# Swapping residues in an antibody against an S24 family peptidase

The starting design was an antibody Fv, a pair of heavy-chain and light-chain variable domains, that had no well-defined position on its target. That target was an S24 family peptidase from Gammaproteobacteria, possibly just one domain of it. Every structure and binding outcome here was predicted from a model, not measured.

Target sequence: MLGTIEDKSPILVDVGITDFVDEGAYVFTWLQHLFVKRVQIHDAEHYLLVSDNKSFEPQKARMEDVHFQAKVLGAWNFRKL

Starting design: VH: QVQLTESGPGLVAPSQSLSITCTVSGFSDSIRFIHWVRQPPGKGLEWLVVIYGTDRKYYNSALKSRLSISKDNSKSQVFLKMNSLQTDDTAMYYCARNYGMQYWGQGTTLTVSS VL: DIELTQSPATLSVTPGDSVSLSCRASQSVEDSLHWYQQKSHESPRLLIKYATTSLSGIPSRFSGSGSGTDFTLSINSVETEDFGMYFCQQSSDYPLTFGGGTKLEIK

Predicted starting complex, target first:
């Protein structure tokens, strides 16, 4: 089931997806903070958290410490005109 | 209160199949990182399989041809099936959660005897 | 498969003694090494996760050290309730594997 969508929101998410399903961008909590990052499998028990901004280094996170809230289906990045 | 509980048949004849259930309660999220681990009487622990996301599974290669794992999130249950049972499959079967396995069920005994 | 070798196989001690249990991995597992206690007729109990992190409610006399291939579980001033089996387990690579165990028995 797709999550709630607001017309003015910069992010389209599916709040029905609260588990890792495949590589992609997610809304999740990690170390008591909320993130929107791309998530990949790193090894048996770690995810790799990847920013869309390539100047930030990927972060290795223990899978048990990551709690998915939604999967990002799309992002509306409005450029300043 | 986090709790895992195994249920299974107890006694099974050789060449038959095992089907056991892990019921998971007390977690606020979907079922994830559920392992099956067995322990033959008086012996150590052997990891069998994990299910750790939607349909993502890894099996112990030594037993892969005989094992299958599945889950039903709506019932908070994980299912283990093992085919072609032999007497050396006699063991306590545990379900456990996470990779440092902090949460364990009490175990269910399987005896394979003719 | 990553093999975990525990030594000694059996350790007989008097309550009050301090002891160390060894776990050695056949290849580096970094810090993905965990320690369990198992008493007769009970499920395993996680004591230490990721080599050094104690679980809530575990007595402070238990501590873990090491990384890579060599790991130690230390019990400072063993108590009578500490007897039982101790297992290490790695989660660095599949299949997950356990050590053969160390039996701690009260002399």
């Amino acid at each position: 089931m797709l999550g709630t969508i607001e017309d003015k929101s910069p992010i389209l998410v599916d709040v029905g997806i609260t588990d890792f399903v495949d590589e992609g961008a997610y809304v999740f909590t990690w170390l008591q903070h909320l993130f929107v990052k791309r998530v990949q499998i790193h090894d048996a028990e770690h995810y790799l958290l990847v920013s869309d901004n390539k100047s930030f280094e990927p972060q290795k996170a223990r899978m048990e410490d990551v709690h998915f809230q939604a999967k990002v289906l799309g992002a509306w990045n409005f450029r300043k005109l | 209160q986090v709790q895992l509980t195994e249920s299974g048949p107890g006694l099974v004849a050789p060449s038959q199949s095992l089907s056991i259930t892990c019921t998971v309660s007390g977690f606020s999220d979907s079922i994830r990182f559920i392992h099956w681990v067995r322990q033959p009487p008086g012996k150590g622990l052997e990891w069998l399989v994990v299910i750790y996301g939607t349909d993502r599974k890894y099996y112990n290669s030594a037993l892969k041809s005989r094992l299958s794992i599945s889950k039903d999130n709506s019932k908070s249950q994980v299912f283990l099936k093992m085919n072609s049972l032999q007497t050396d499959d006699t063991a306590m079967y545990y379900c456990a959660r996470n990779y440092g396995m902090q949460y364990w069920g009490q175990g269910t005994t399987l005896t394979v005897s003719s | 498969d990553i093999e975990l070798t525990q030594s000694p196989a059996t350790l007989s001690v008097t309550p009050g003694d301090s002891v160390s249990l060894s776990c050695r991995a056949s290849q580096s597992v970094e810090d993905s090494l965990h320690w369990y206690q198992q008493k007769s007729h009970e499920s395993p109990r996680l004591l230490i996760k990721y080599a050094t992190t104690s679980l809530s409610g575990i007595p402070s006399r238990f501590s873990g050290s090491g990384s890579g291939t060599d790991f130690t579980l230390s019990i400072n001033s063993v108590e009578t309730e500490d007897f039982g089996m101790y297992f290490c387990q790695q989660s660095s690579d599949y299949p997950l594997t356990f050590g053969g165990g160390t039996k701690l028995e009260i002399k």

Residues were numbered sequentially along each chain, not by an antibody scheme. A script chose the swaps, and each round was compared with the current lead, the best design up to that point.

## Round 1

The binder with heavy-chain threonine 54 to tyrosine and light-chain serine 92 to tyrosine was predicted to outbind the starting design. A defined pose appeared. Heavy-chain Tyr54, in CDR-H2, rested against target Val21. Light-chain Tyr92, in CDR-L3, lay against target Asp43 and formed a backbone-to-backbone hydrogen bond with target Ala44. The rings probably offered more surface than the small residues had, though neither could be credited alone. This became the current lead.

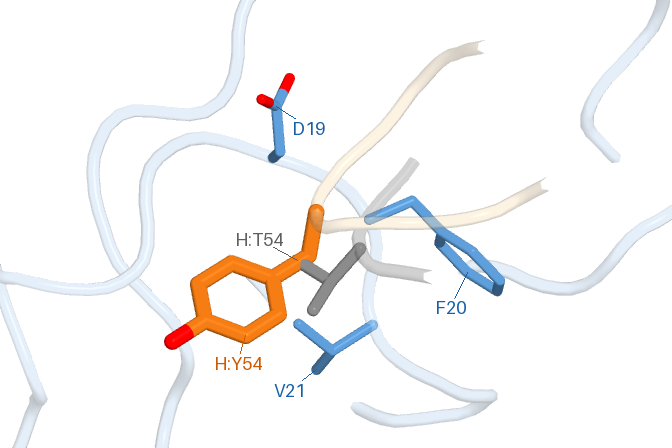
Heavy-chain threonine 54 to tyrosine beside target Asp19, Phe20 and Val21, with the old side chain gray, the new one orange and the target blue. Dashes in these pictures mark polar contacts in a single prediction; the text goes by what most predictions agree on, which may be fewer bonds.

## Round 2

Introduced together, heavy-chain tyrosine 54 to phenylalanine and light-chain tyrosine 50 to phenylalanine severely compromised predicted affinity. Heavy-chain Tyr54 had touched target Val21, and light-chain Tyr50, in CDR-L2, had leaned on target Glu45 and Arg62. Now no reliable pose remained. Each swap removed only a hydroxyl, so those packing contacts did not explain the drop. Both were discarded.

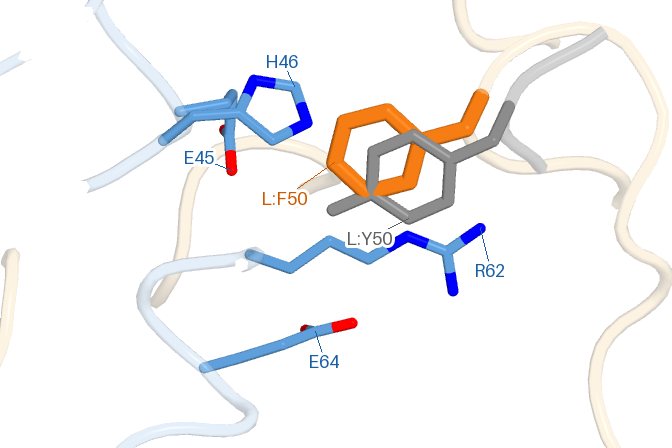
Light-chain tyrosine 50 to phenylalanine, with target Glu45, His46, Arg62 and Glu64.

## Round 3

Next came heavy-chain serine 30 to lysine, which left modelled binding essentially unaffected. The CDR-H1 serine had only grazed target Asp19. Lysine formed a salt bridge with it and a hydrogen bond to the backbone of target Thr18. The cost of ordering and desolvating a flexible side chain may have offset those gains. The current lead stood.

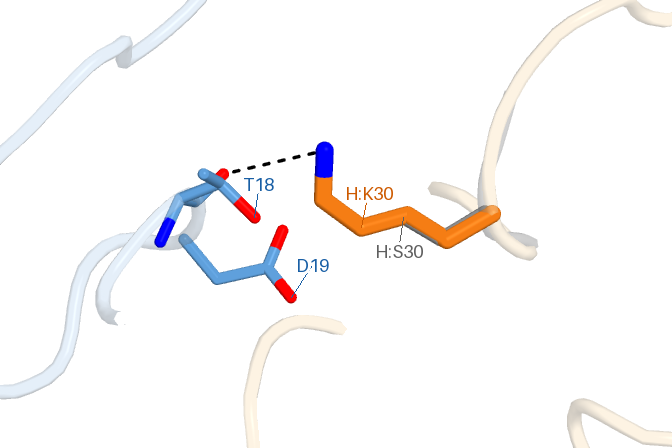
Heavy-chain serine 30 to lysine, with target Thr18 and Asp19.

## Round 4

Following heavy-chain arginine 32 to lysine, predicted affinity turned out lower. The CDR-H1 arginine had hydrogen-bonded to target His67 and to the backbone of target Met63 and Val66. With lysine, the model found no dependable placement. The charge was the same, so arginine's reach and its several hydrogen-bond donors probably mattered. Arginine stayed.

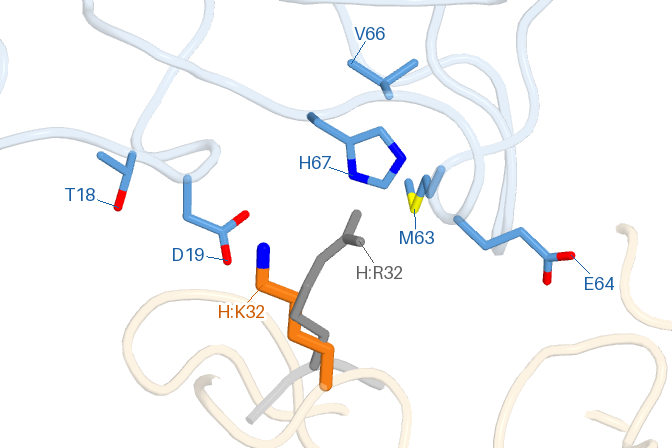
Heavy-chain arginine 32 to lysine, with target Thr18, Asp19, Met63, Glu64, Val66 and His67.

## Round 5

I judged light-chain serine 32 to asparagine a winner for predicted binding. This CDR-L1 position traded a hydrogen bond to target Glu45 for one to target Asp43, while heavy-chain Tyr54 lost touch with target Val21. The longer amide may have met its acidic partner with better geometry. The swap joined the current lead.

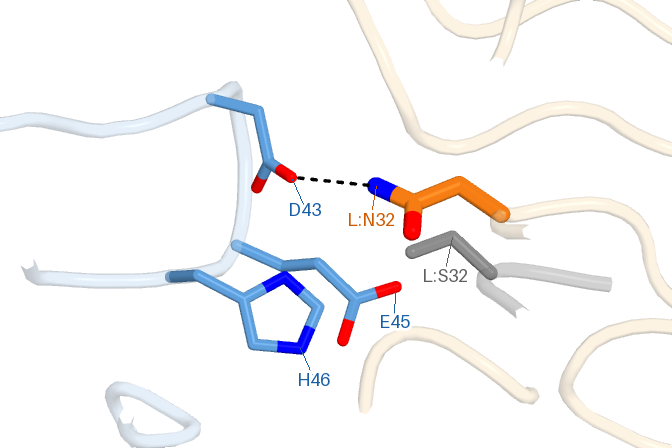
Light-chain serine 32 to asparagine, with target Asp43, Glu45 and His46.

## Round 6

The binder with heavy-chain tyrosine 99 to leucine and light-chain tyrosine 50 to phenylalanine underperformed the current lead in the prediction. Heavy-chain Tyr99, in CDR-H3, had covered target Ala44 and Glu45 and hydrogen-bonded to the Ala44 backbone. Leucine kept only the Glu45 packing. Light-chain Phe50 still met target His46 and Arg62 but lost tyrosine's hydrogen bond and packing with Glu45.

Elsewhere, the heavy-chain Gly100 backbone gained a hydrogen bond to target Glu45, and heavy-chain Asn98 left target Glu64. Removing two hydroxyls beside an acidic loop plausibly hurt, and neither swap was kept.

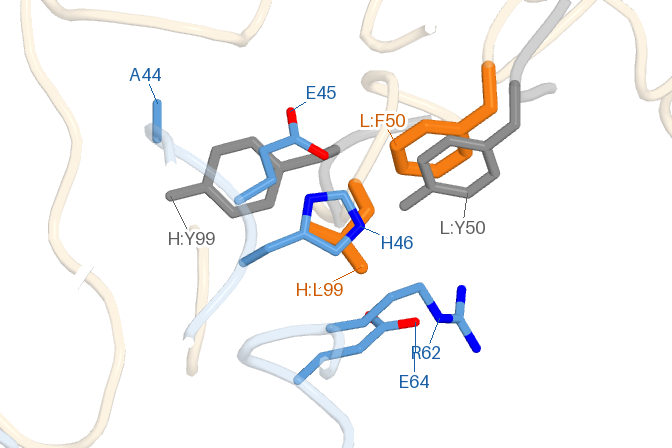
Light-chain tyrosine 50 to phenylalanine and heavy-chain tyrosine 99 to leucine, with target Ala44, Glu45, His46, Arg62 and Glu64.

## Round 7

Placed in the binder, heavy-chain phenylalanine 33 to aspartate and heavy-chain arginine 56 to phenylalanine badly compromised computed affinity. Heavy-chain Phe33, in CDR-H1, had sat against helical target residues Met63 and Glu64. Heavy-chain Arg56, in CDR-H2, had hydrogen-bonded to the target Phe20 backbone and touched Val21. The variant had no settled pose. An acid beside target Glu64, or the loss of arginine's donors, could have been responsible. Both swaps were dropped.

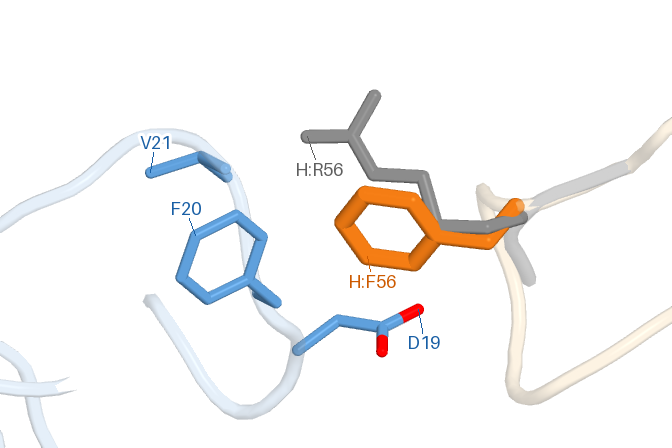
Heavy-chain arginine 56 to phenylalanine, with the variant laid onto the earlier design's pose near target Asp19, Phe20 and Val21.

## Round 8

This round examined heavy-chain methionine 101 to serine, and predicted binding was diminished by it. Neither residue made lasting contact with the target, but other contacts shifted. Heavy-chain Tyr99 moved from target Ala44 and Glu45 to Glu64, which heavy-chain Asn98 left, and heavy-chain Tyr52 gained a hydrogen bond to the target Ala44 backbone. Methionine may have supported the shape of CDR-H3, and it was retained.

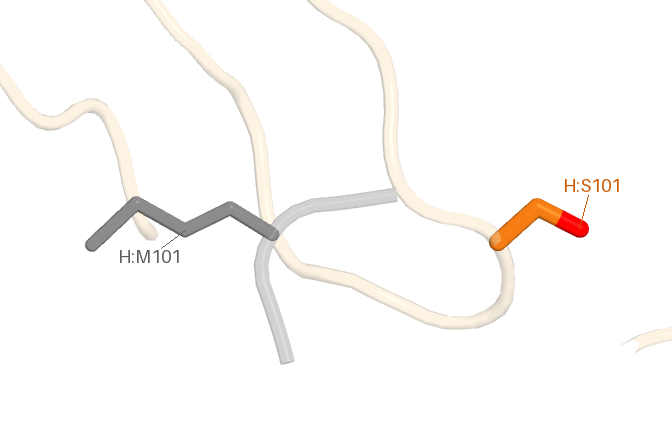
Heavy-chain methionine 101 to serine, with the old binder laid onto the new pose and no target residue close enough to draw.

## Round 9

After light-chain threonine 53 to glutamate, modelled affinity came out higher. The CDR-L2 threonine had no persistent partner, whereas glutamate formed a salt bridge with target Arg62. Heavy-chain Tyr54 also gained packing against target Thr18. A longer, acidic side chain seemed well suited to reach that arginine, and this variant became the current lead.

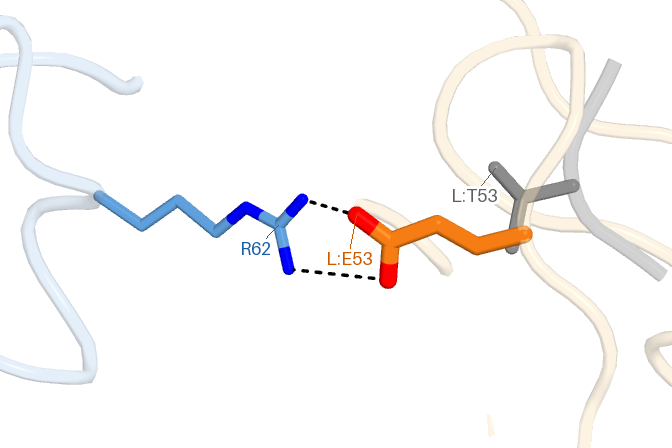
Light-chain threonine 53 to glutamate, with target Arg62.

## Round 10

I rated heavy-chain phenylalanine 33 to threonine with light-chain tyrosine 50 to arginine a heavy loser for predicted binding. The original rings had covered target Met63 and Glu64, and target Glu45, His46 and Arg62, respectively, with the tyrosine also hydrogen-bonding to Glu45. No convincing pose survived. Threonine offered less surface, and the new arginine might have repelled target Arg62. The pair was rejected.

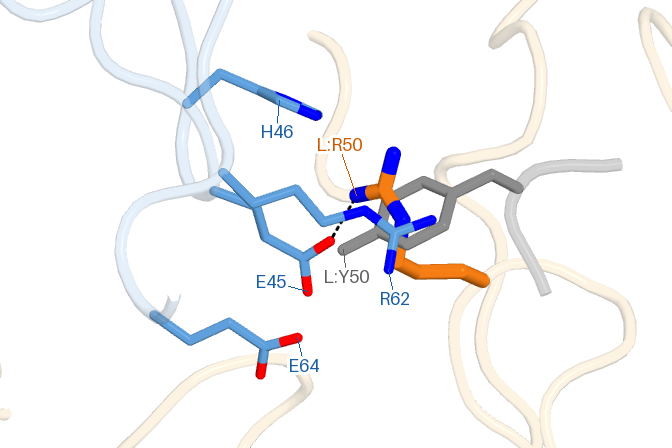
Light-chain tyrosine 50 to arginine, with target Glu45, His46, Arg62 and Glu64.

## Round 11

The binder with heavy-chain tyrosine 54 to alanine and light-chain aspartate 31 to glutamate roughly matched the current lead in predicted binding. Heavy-chain Ala54 lost the hydrogen bond to target Thr18 and the packing on Thr18 and Asp19. Its backbone still bonded to Asp19 and added a bond to the target Phe20 backbone. Light-chain Glu31, in CDR-L1, preserved the salt bridge with target Lys60. Neither swap was adopted.

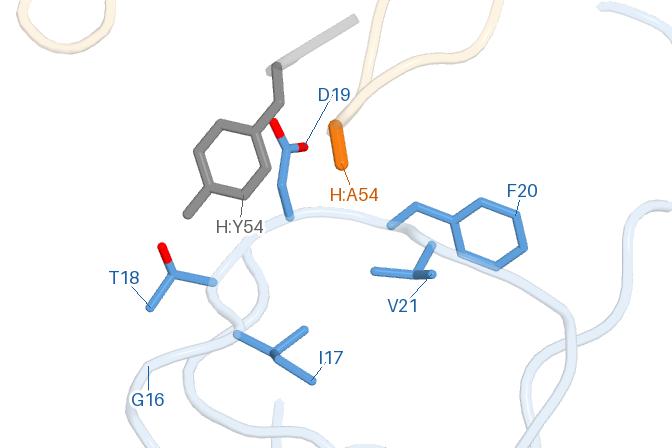
Heavy-chain tyrosine 54 to alanine, with target Gly16, Ile17, Thr18, Asp19, Phe20 and Val21.

## Round 12

Introduced alone, heavy-chain tyrosine 54 to alanine conserved predicted affinity. The side-chain contacts with target Thr18 and Asp19 vanished again, leaving the backbone hydrogen bond to Asp19. The ring apparently contributed little by this stage. The current lead was unchanged.

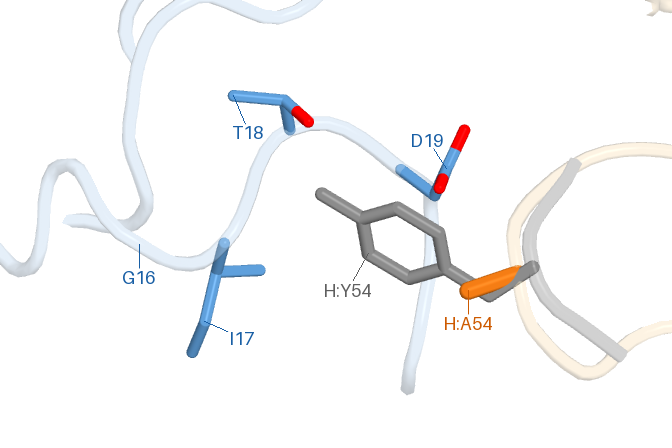
Heavy-chain tyrosine 54 to alanine, with target Gly16, Ile17, Thr18 and Asp19.

## Round 13

Here light-chain aspartate 93 to serine was examined, and computed binding was about the same. Both residues merely brushed target Ala44, suggesting that this CDR-L3 side chain had little role at the interface. Aspartate remained.

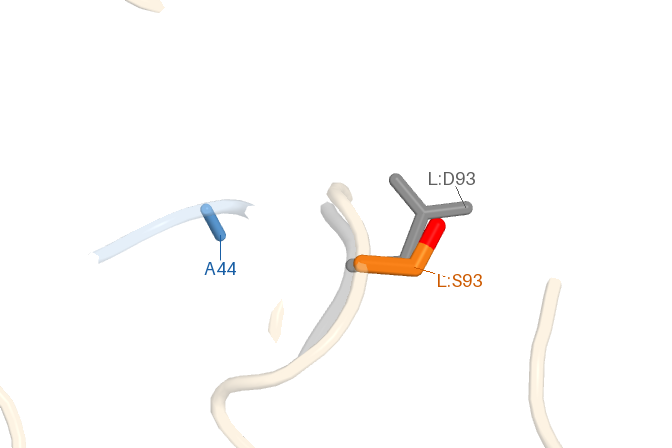
Light-chain aspartate 93 to serine, with target Ala44.

## Round 14

Following heavy-chain phenylalanine 33 to glutamine and light-chain leucine 96 to alanine, predicted affinity turned out far lower. The phenylalanine had lain against target Met63 and Glu64, while the CDR-L3 leucine had scarcely reached target Ala44. The pose became uncertain, as with both earlier polar replacements of heavy-chain Phe33. That pointed to the ring, although each replacement came with a second swap. Both original residues stayed.

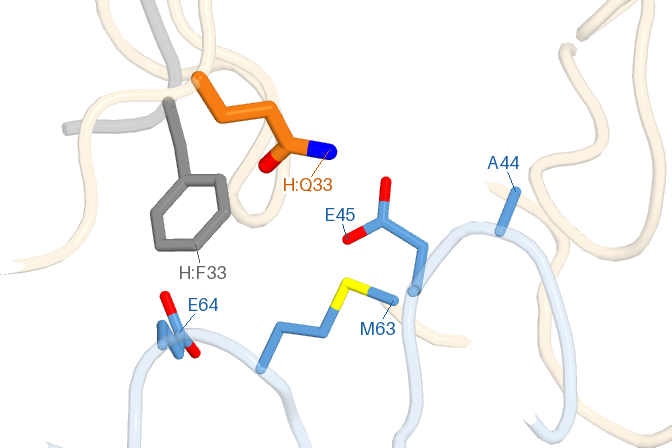
Heavy-chain phenylalanine 33 to glutamine, with target Ala44, Glu45, Met63 and Glu64.

## Round 15

I counted heavy-chain tyrosine 52 to histidine with light-chain aspartate 31 to threonine a winner for modelled binding. The CDR-H2 histidine, like the tyrosine, only skimmed target Asp19 and Met63, and now also Ala44. Light-chain Thr31 gave up the salt bridge with target Lys60.

Elsewhere, heavy-chain Arg56 gained a salt bridge with target Asp19 and a hydrogen bond to target Tyr47, while heavy-chain Tyr54 lost its Asp19 contacts. The benefit may have come from this rearrangement, which could not be assigned to either swap. Both were kept.

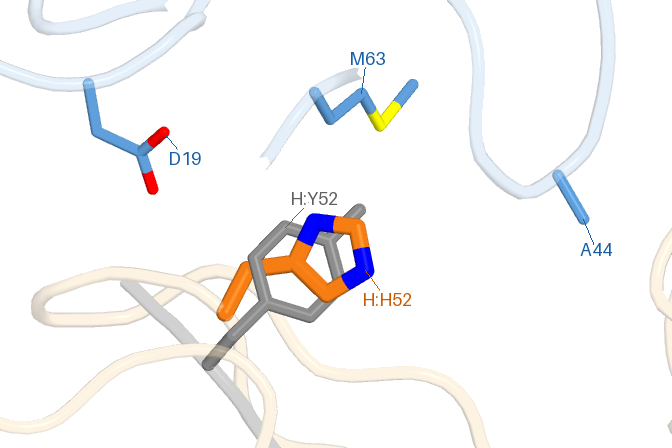
Heavy-chain tyrosine 52 to histidine, with target Asp19, Ala44 and Met63.

## The final design

The round 15 design was the best overall, predicted to bind far better than the start, with a moderately confident interface. It carried heavy-chain His52 and Tyr54 and light-chain Thr31, Asn32, Glu53 and Tyr92.

Final design: VH: QVQLTESGPGLVAPSQSLSITCTVSGFSDSIRFIHWVRQPPGKGLEWLVVIHGYDRKYYNSALKSRLSISKDNSKSQVFLKMNSLQTDDTAMYYCARNYGMQYWGQGTTLTVSS VL: DIELTQSPATLSVTPGDSVSLSCRASQSVETNLHWYQQKSHESPRLLIKYATESLSGIPSRFSGSGSGTDFTLSINSVETEDFGMYFCQQSYDYPLTFGGGTKLEIK

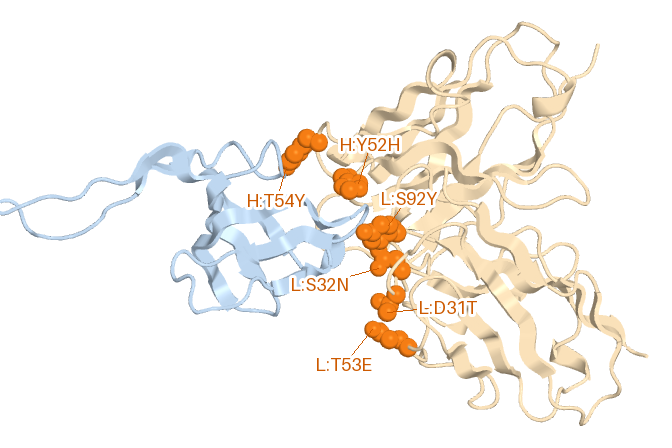
The whole final complex, with the target pale blue, the binder pale orange and side chains that differ from the start as orange spheres.

## What the predictions favored

Around target Met63 to His67, the predictions favored arginine's multiple donors at heavy-chain 32 and, less certainly, an aromatic ring at heavy-chain 33. For target Asp43 to Glu45, they favored asparagine at light-chain 32. Tyrosines at light-chain 50, 92 and 94 and heavy-chain 99 also lined that stretch, though none was tested alone. Complementary charges paired light-chain Glu53 with target Arg62, light-chain Glu30 with target Lys60, and heavy-chain Arg56 with target Asp19.

Salt bridges were no guarantee: adding one at heavy-chain 30 brought no predicted gain, and the final design did without the one at light-chain 31. Heavy-chain 54 tolerated alanine, and light-chain 93 tolerated serine. The predictions argued against lysine at heavy-chain 32 and serine at heavy-chain 101. From paired swaps only, they also argued against polar residues at heavy-chain 33 and against replacing light-chain Tyr50, heavy-chain Arg56 or heavy-chain Tyr99.